Q: What are the target and the starting binder?

A: The target is a DUF1488 family protein from Burkholderiales: MAQDTPPERSQDVLHDVRIGDFAGRDGVYFNAGLAWSHRKFVVTRDALEKLDDAVLPSPEYIHLAFDKHVKKISEKVVNILSVGAHVGNPIVLQASDFEH

The starting design is a 94-residue minibinder: SASAPPTPAEKRVGEREIRRLLRRIMSYPPGDKSADPFYRELYRTFKRYQFTLEEQKRLIVEVAKRKGLSEEEIQGVLDRIAAQLERVAQAEAQ

Here is the predicted structure of the unmutated complex.
């Protein structure tokens, strides 16, 4: 019975995804659920444009970019939480958090 | 399949092991890789004794409070342990 179940959890970590205003610009708000850890995040429009290497002209494109890069965003969320030093509500993921 | 739940006695052995591991983990600064073996053992012990997520959280909060952590520090510890266990779970699934 060691066929393991965790992989789906890491990709299902992010939920309640919605677009909203952030500092006068659009961003994608979401919750990250890791077992008993429940934190609110926002990923900025600039961060999504960097991830997608594209200008994202409307909320629909912003949402598509989020979905396209959800694995990388999830990996970043886990890394941030694993340090346990981030204090914020929501926790902000900026373009600089996704350096290539 | 290990579908049978642990006996109360087995669960108490598991709880004692979990509290020991948590005290060791919380003695390390955040991000210290020296704690990695204790996270792996914590994951395996939670799984072996079939602790629910609620039971896991309760034990973590209990140990953190006994160490005198503030509410903000407890939130950080909860985040850290959850993320580290997710990493262990992914690694062991490979």
């Amino acid at each position: 019975m060691a066929q393991d179940t965790p992989p789906e959890r890491s990709q299902d970590v992010l939920h309640d995804v919605r677009i909203g205003d952030f500092a006068g610009r659009d961003g994608v708000y979401f919750n990250a659920g890791l077992a008993w850890s429940h934190r609110k995040f926002v990923v900025t429009r600039d961060a999504l444009e960097k991830l997608d290497d594209a200008v994202l002209p409307s909320p629909e494109y912003i949402h598509l970019a989020f979905d396209k890069h959800v694995k990388k965003i999830s990996e970043k969320v886990v890394n941030i939480l694993s340090v346990g030093a981030h204090v914020g509500n929501p926790i902000v993921l900026q373009a600089s958090d996704f350096e290539h | 399949s290990a579908s049978a739940p642990p006996t109360p006695a087995e669960k108490r052995v598991g709880e004692r092991e979990i509290r020991r591991l948590l005290r060791r983990i919380m003695s390390y600064p955040p991000g210290d890789k020296s704690a990695d073996p204790f996270y792996r053992e914590l994951y395996r012990t939670f799984k072996r004794y079939q602790f629910t997520l609620e039971e896991q959280k309760r034990l973590i909060v209990e140990v953190a409070k006994r160490k005198g952590l503030s509410e903000e520090e407890i939130q950080g510890v909860l985040d850290r342990i959850a993320a580290q266990l997710e990493r262990v779970a992914q690694a062991e699934a490979q």

Q: Where do they meet?

A: Binder helices 3 and 4 surround the target's loop residue W36. Helix 4 also runs past target L34, S37 and R39 and the helical stretch from N79 to S82. All structures and binding effects here are computed predictions, not measurements.

Q: What does the binder mutation A93→N do?

A: Predicted affinity is essentially unchanged. Neither side chain makes steady target contact from this spot at the end of helix 4, and the starting design remains the baseline.

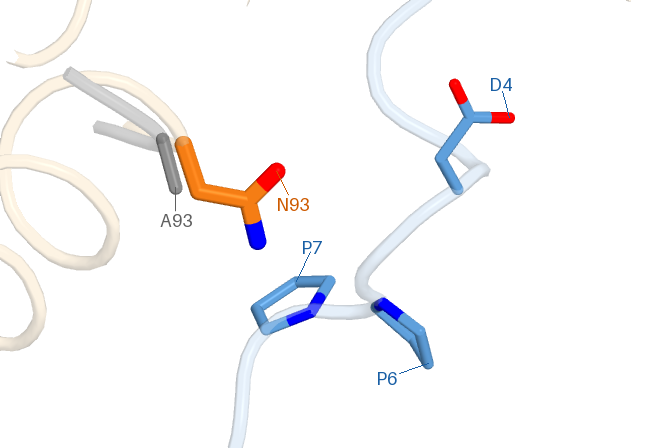
A93→N near target D4, P6 and P7, with the old side chain gray, the new one orange and target residues blue. The close-ups each come from a single predicted structure, whose polar contacts are dashed; the description keeps to bonds found in a majority of the models.

Q: What about L78→Y in helix 4?

A: The modelled interface deteriorates sharply. Leucine lies against target W36 and hydrogen-bonds to it through the backbone. Tyrosine yields no reliable binding arrangement, perhaps because its ring is too bulky here.

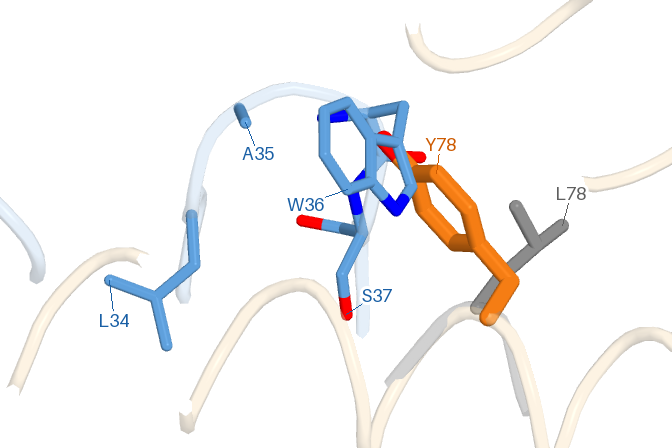
L78→Y overlaid on the baseline pose, beside target L34, A35, W36 and S37.

Q: And its neighbor, D79→P?

A: This is predicted to be severely damaging. The aspartate hydrogen-bonds to target S37, forms a salt bridge with R39 and touches L81. Proline cannot supply those polar interactions and tends to disrupt helices; either could explain why no dependable complex emerges.

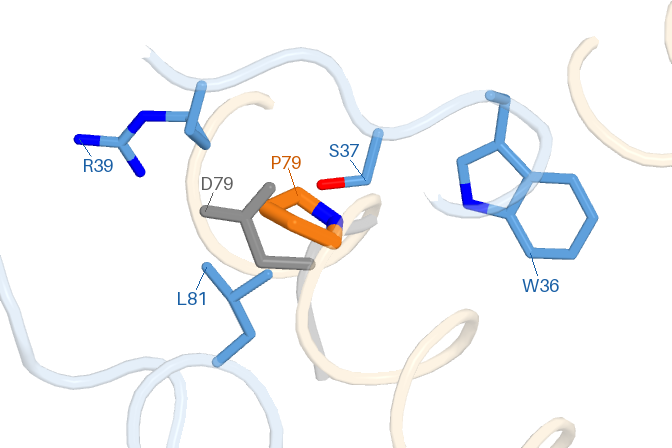
D79→P overlaid on the baseline pose, beside target W36, S37, R39 and L81.

Q: How does a design with P30→D and L53→I fare?

A: The pair is predicted to be tolerated, without displacing the baseline. Binder loop position 30 only grazes the target either way. In helix 3, leucine contacts target A35 and W36, whereas isoleucine contacts P7 and A35. Binder R80 also loses its backbone hydrogen bond to target L81, at no evident net cost.

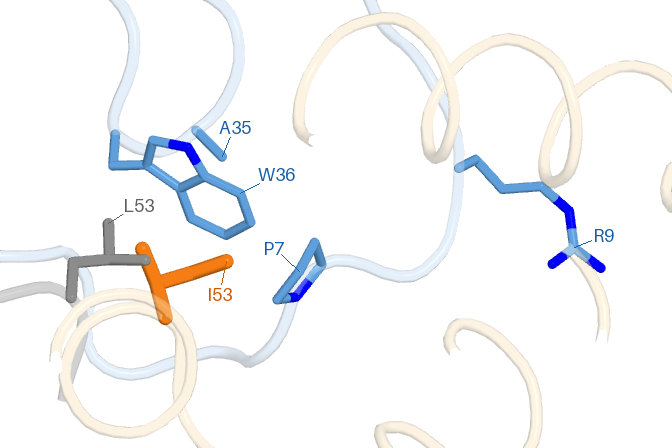
L53→I with target P7, R9, A35 and W36.

Q: What happens with G31→Q in that loop?

A: Predicted affinity increases, and this design becomes the baseline. Glycine has no steady target contact, while glutamine hydrogen-bonds to target N79 and S82 and rests against V83. Its length and amide group seem to let the loop reach polar partners.

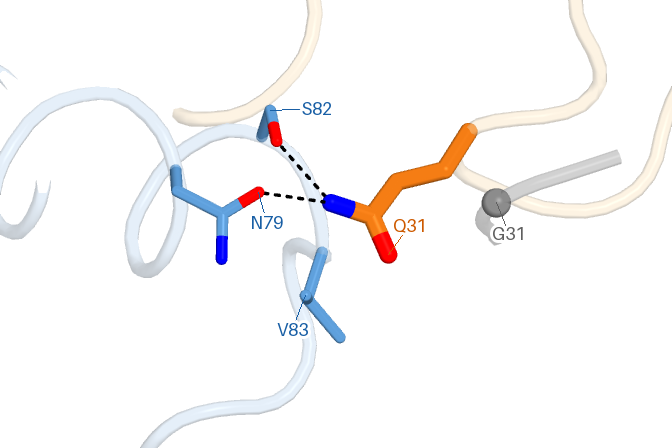
G31→Q with target N79, S82 and V83.

Q: What does A83→D do in helix 4?

A: It is predicted to destabilize the complex greatly. The alanine nestles against target V78, L81 and S82, and aspartate gives no trustworthy pose. Burying a larger, charged group in this mostly nonpolar spot is probably costly.

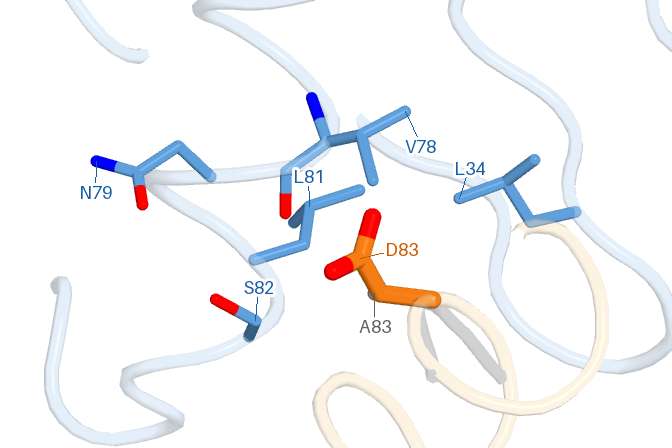
A83→D overlaid on the baseline pose, beside target L34, V78, N79, L81 and S82.

Q: Suppose D79→I is combined with E86→K?

A: Predicted affinity decreases steeply, with no reliable pose. Isoleucine cannot reproduce binder D79's bonds to target S37 and R39. Lysine reverses the charge of a helix 4 glutamate that hydrogen-bonds to target S10 and touches L34. Either mutation could be responsible.

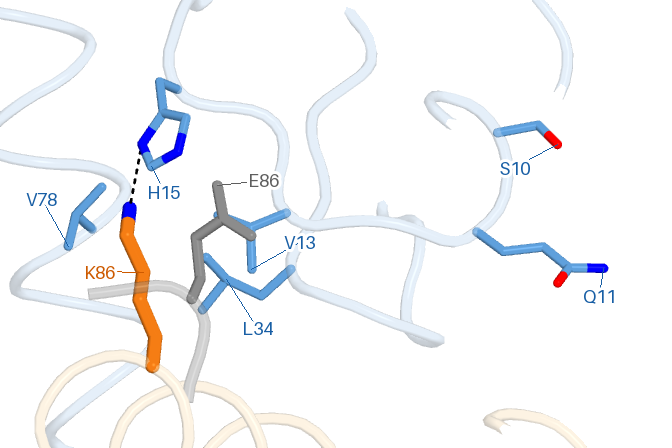
E86→K with target S10, Q11, V13, H15, L34 and V78.

Q: How about A82→I?

A: The modelled interface deteriorates badly. This helix 4 alanine fits against target L34 and W36. Isoleucine is also nonpolar but gives no convincing complex, suggesting too little room for a branched side chain.

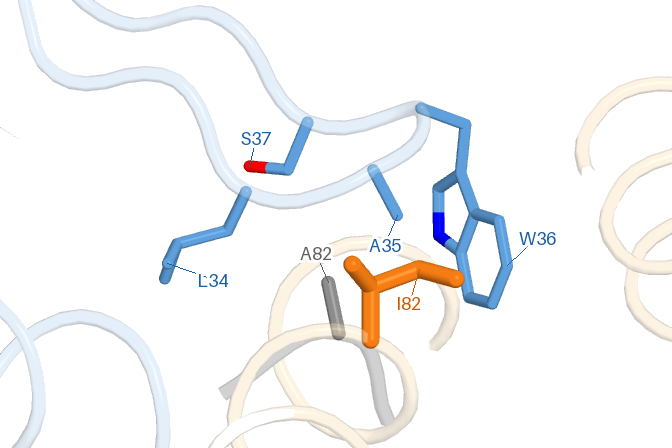
A82→I overlaid on the baseline pose, beside target L34, A35, W36 and S37.

Q: And A82→L?

A: Leucine is also predicted to be highly damaging, again without a dependable pose. It branches farther from the backbone and suits helices better than isoleucine, so sheer size beside target L34 and W36 is the likely shared problem.

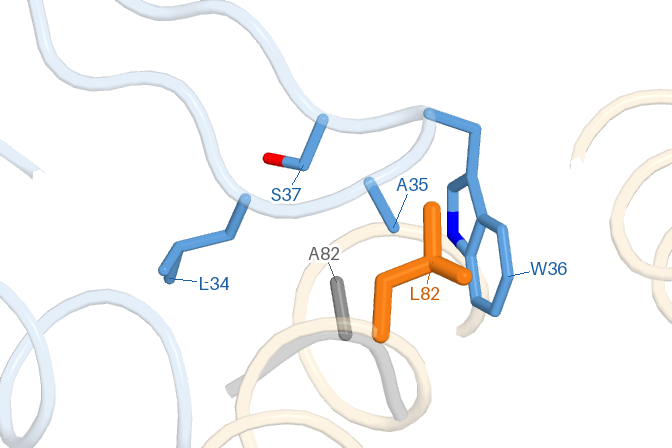
A82→L overlaid on the baseline pose, beside target L34, A35, W36 and S37.

Q: What comes of Q56→Y with G76→L?

A: Together they are predicted to destabilize the complex severely. Binder Q56, in helix 3, leans on target W36, while G76, in helix 4, just brushes target G84. Both mutations add bulk, but with no reliable structure, crowding at either position is only a guess.

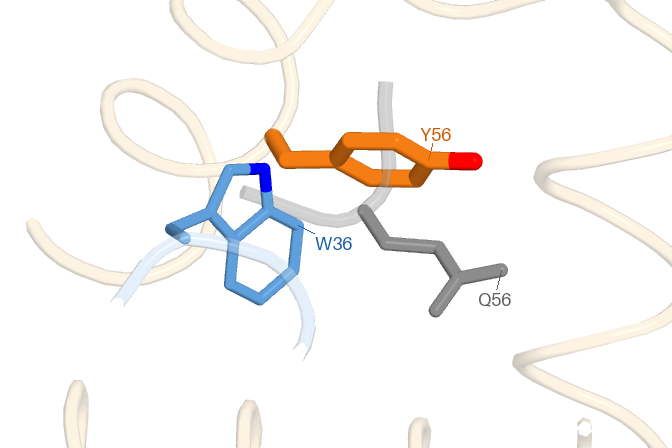
Q56→Y with target W36.

Q: What about D79→R with A83→G?

A: There is a large decrease in predicted affinity, and the pose becomes uncertain. Arginine replaces the acidic partner of target R39 with a like charge. Glycine removes the methyl group facing target V78, L81 and S82 and may loosen the helix. Their effects cannot be separated.

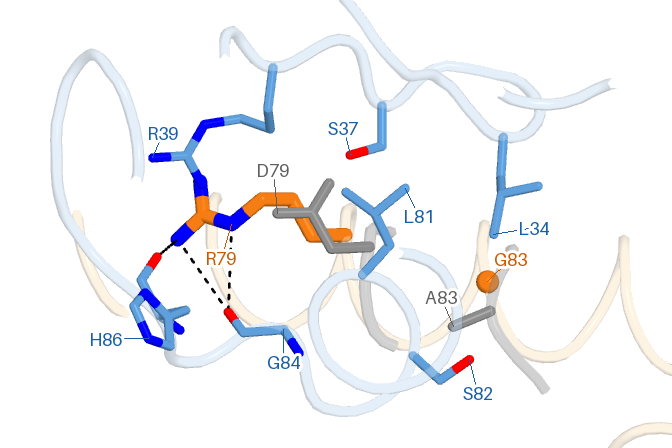
D79→R and A83→G with target L34, S37, R39, L81, S82, G84 and H86.

Q: How does L53→F fare?

A: It is predicted to be tolerated, and the baseline stays. Phenylalanine contacts target A35 and W36 just as leucine does, although binder A83 loses touch with target V78 and binder Q90 loses a hydrogen bond to target S10. Position 53 appears to accommodate varied hydrophobic shapes.

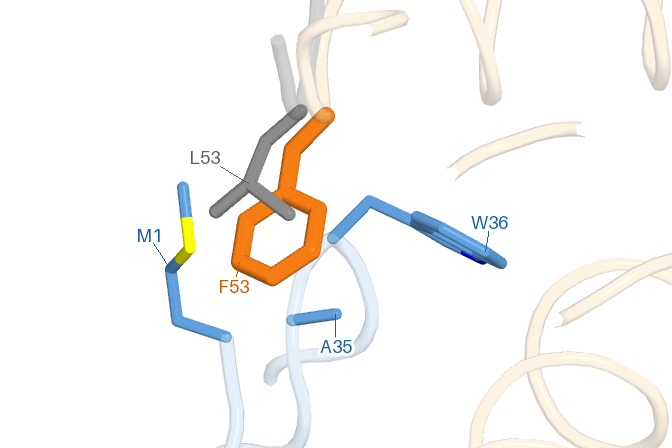
L53→F with target M1, A35 and W36.

Q: And E86→Y?

A: The modelled interface improves greatly, making this the new baseline. Glutamate hydrogen-bonds to target S10 and touches L34. Tyrosine spreads across target P7, V13, L34 and V78 and hydrogen-bonds to the S10 backbone. Its ring plausibly suits this nonpolar patch better than a charge, while its hydroxyl can still bond.

Elsewhere, binder R87 gains a hydrogen bond to target S82, while the A83 contact with target V78 and the Q90 bond to target S10 disappear.

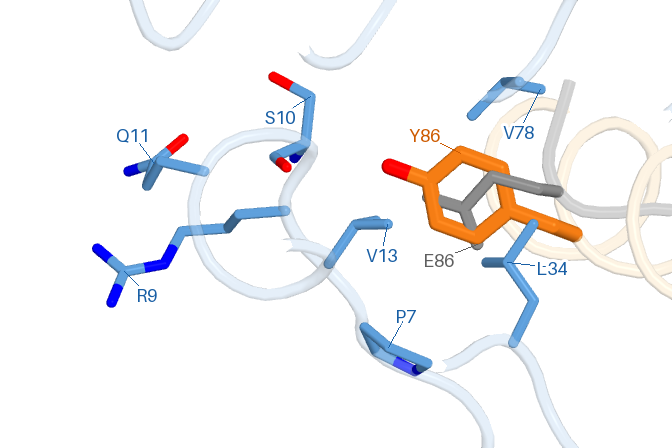
E86→Y with target P7, R9, S10, Q11, V13, L34 and V78.

Q: What do L78→F and A83→S do together?

A: They are predicted to be very damaging. Phenylalanine still touches target W36 but loses the backbone hydrogen bond, and binder L53 gains one to that residue. Serine keeps alanine's contacts with target L81 and S82 and bonds to the S82 backbone.

However, binder Q31 loses its bond to target N79, Y86 its bond to target S10, and R80 its packing against target S82. The binder may be shifting, though neither mutation can be singled out.

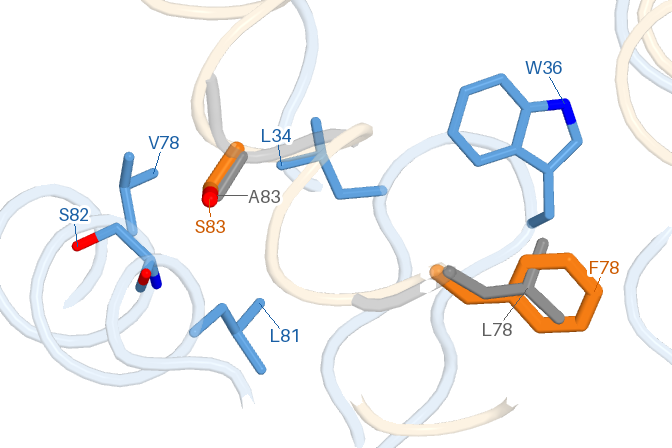
L78→F and A83→S, with the baseline overlaid on the new pose, beside target L34, W36, V78, L81 and S82.

Q: What about R80→A with R87→L, both in helix 4?

A: The pair is predicted to be advantageous, and both enter the baseline. Alanine keeps position 80's contact with target S82 and its backbone hydrogen bond to L81, which needs no particular side chain. Leucine gives up arginine's bond to target S82 but stays against V78, which binder A83 now touches again. A more hydrophobic surface around target V78 may help, though the mutations share the credit.

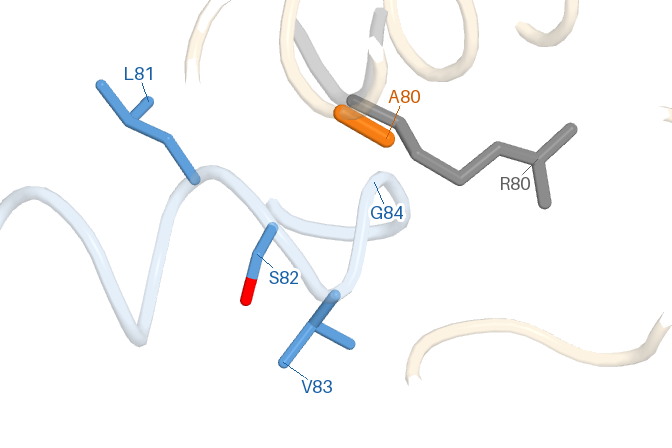
R80→A with target L81, S82, V83 and G84.

Q: And R24→E with A80→R?

A: Predicted affinity holds about level, so the baseline is retained. Binder position 24, in helix 1, has no steady target contact either way, and arginine at 80 makes the same contacts as alanine. Binder Y86 picks up target P7, while binder A83 loses target V78. This hints that L87 matters more than A80, but the accompanying R24→E leaves that unproven.

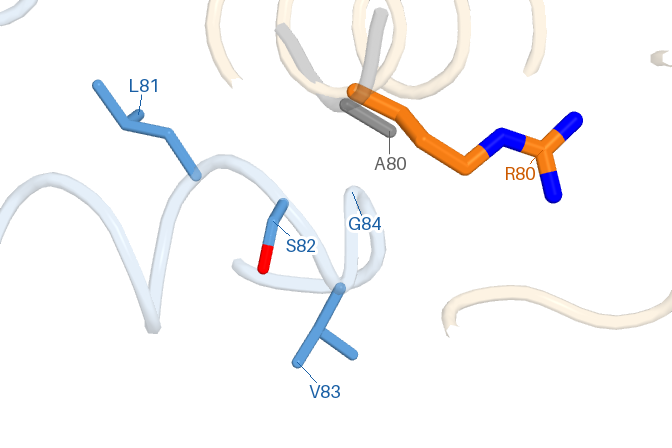
A80→R with target L81, S82, V83 and G84.

Q: Which design is best overall?

A: The one carrying G31→Q, R80→A, E86→Y and R87→L. Its interface is confidently modelled, and its predicted affinity is far higher than the starting design's.

Its sequence is: SASAPPTPAEKRVGEREIRRLLRRIMSYPPQDKSADPFYRELYRTFKRYQFTLEEQKRLIVEVAKRKGLSEEEIQGVLDAIAAQLYLVAQAEAQ

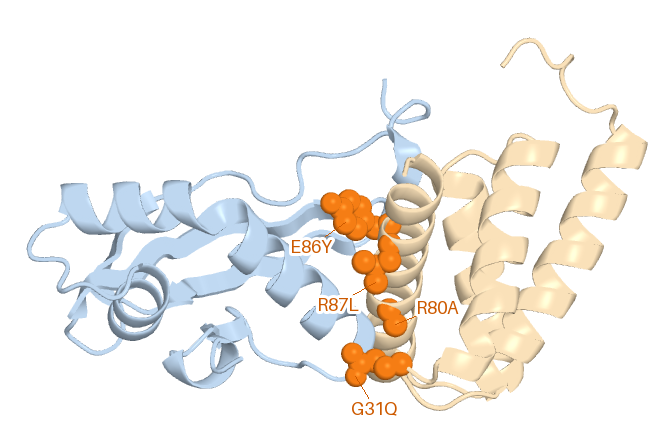
The final complex, with the target pale blue, the binder pale orange and side chains that differ from the start as orange spheres.

Q: What does this target want from a binder?

A: The predictions favor a close-fitting, largely nonpolar cradle for target W36, built from binder L53, Q56, K57, I60, L78, I81, A82 and L85. Position 53 accepts other hydrophobic residues, but 78 fares best as leucine and 82 as a small alanine. Binder A83 likewise suits its spot against target V78, L81 and S82.

Around that core, they favor aspartate at binder 79 for target S37 and R39, glutamine at 31 for target N79 and S82, and tyrosine at 86 over target V13, L34 and V78. Leucine at 87 appears compatible with that patch, while position 80 bonds through its backbone and seems to accept alanine or arginine.

They argue against extra bulk at binder 82, a negative charge at 83 and proline at 79. Aromatic rings at 78 and other replacements of D79 also look risky, though part of that evidence comes from paired mutations.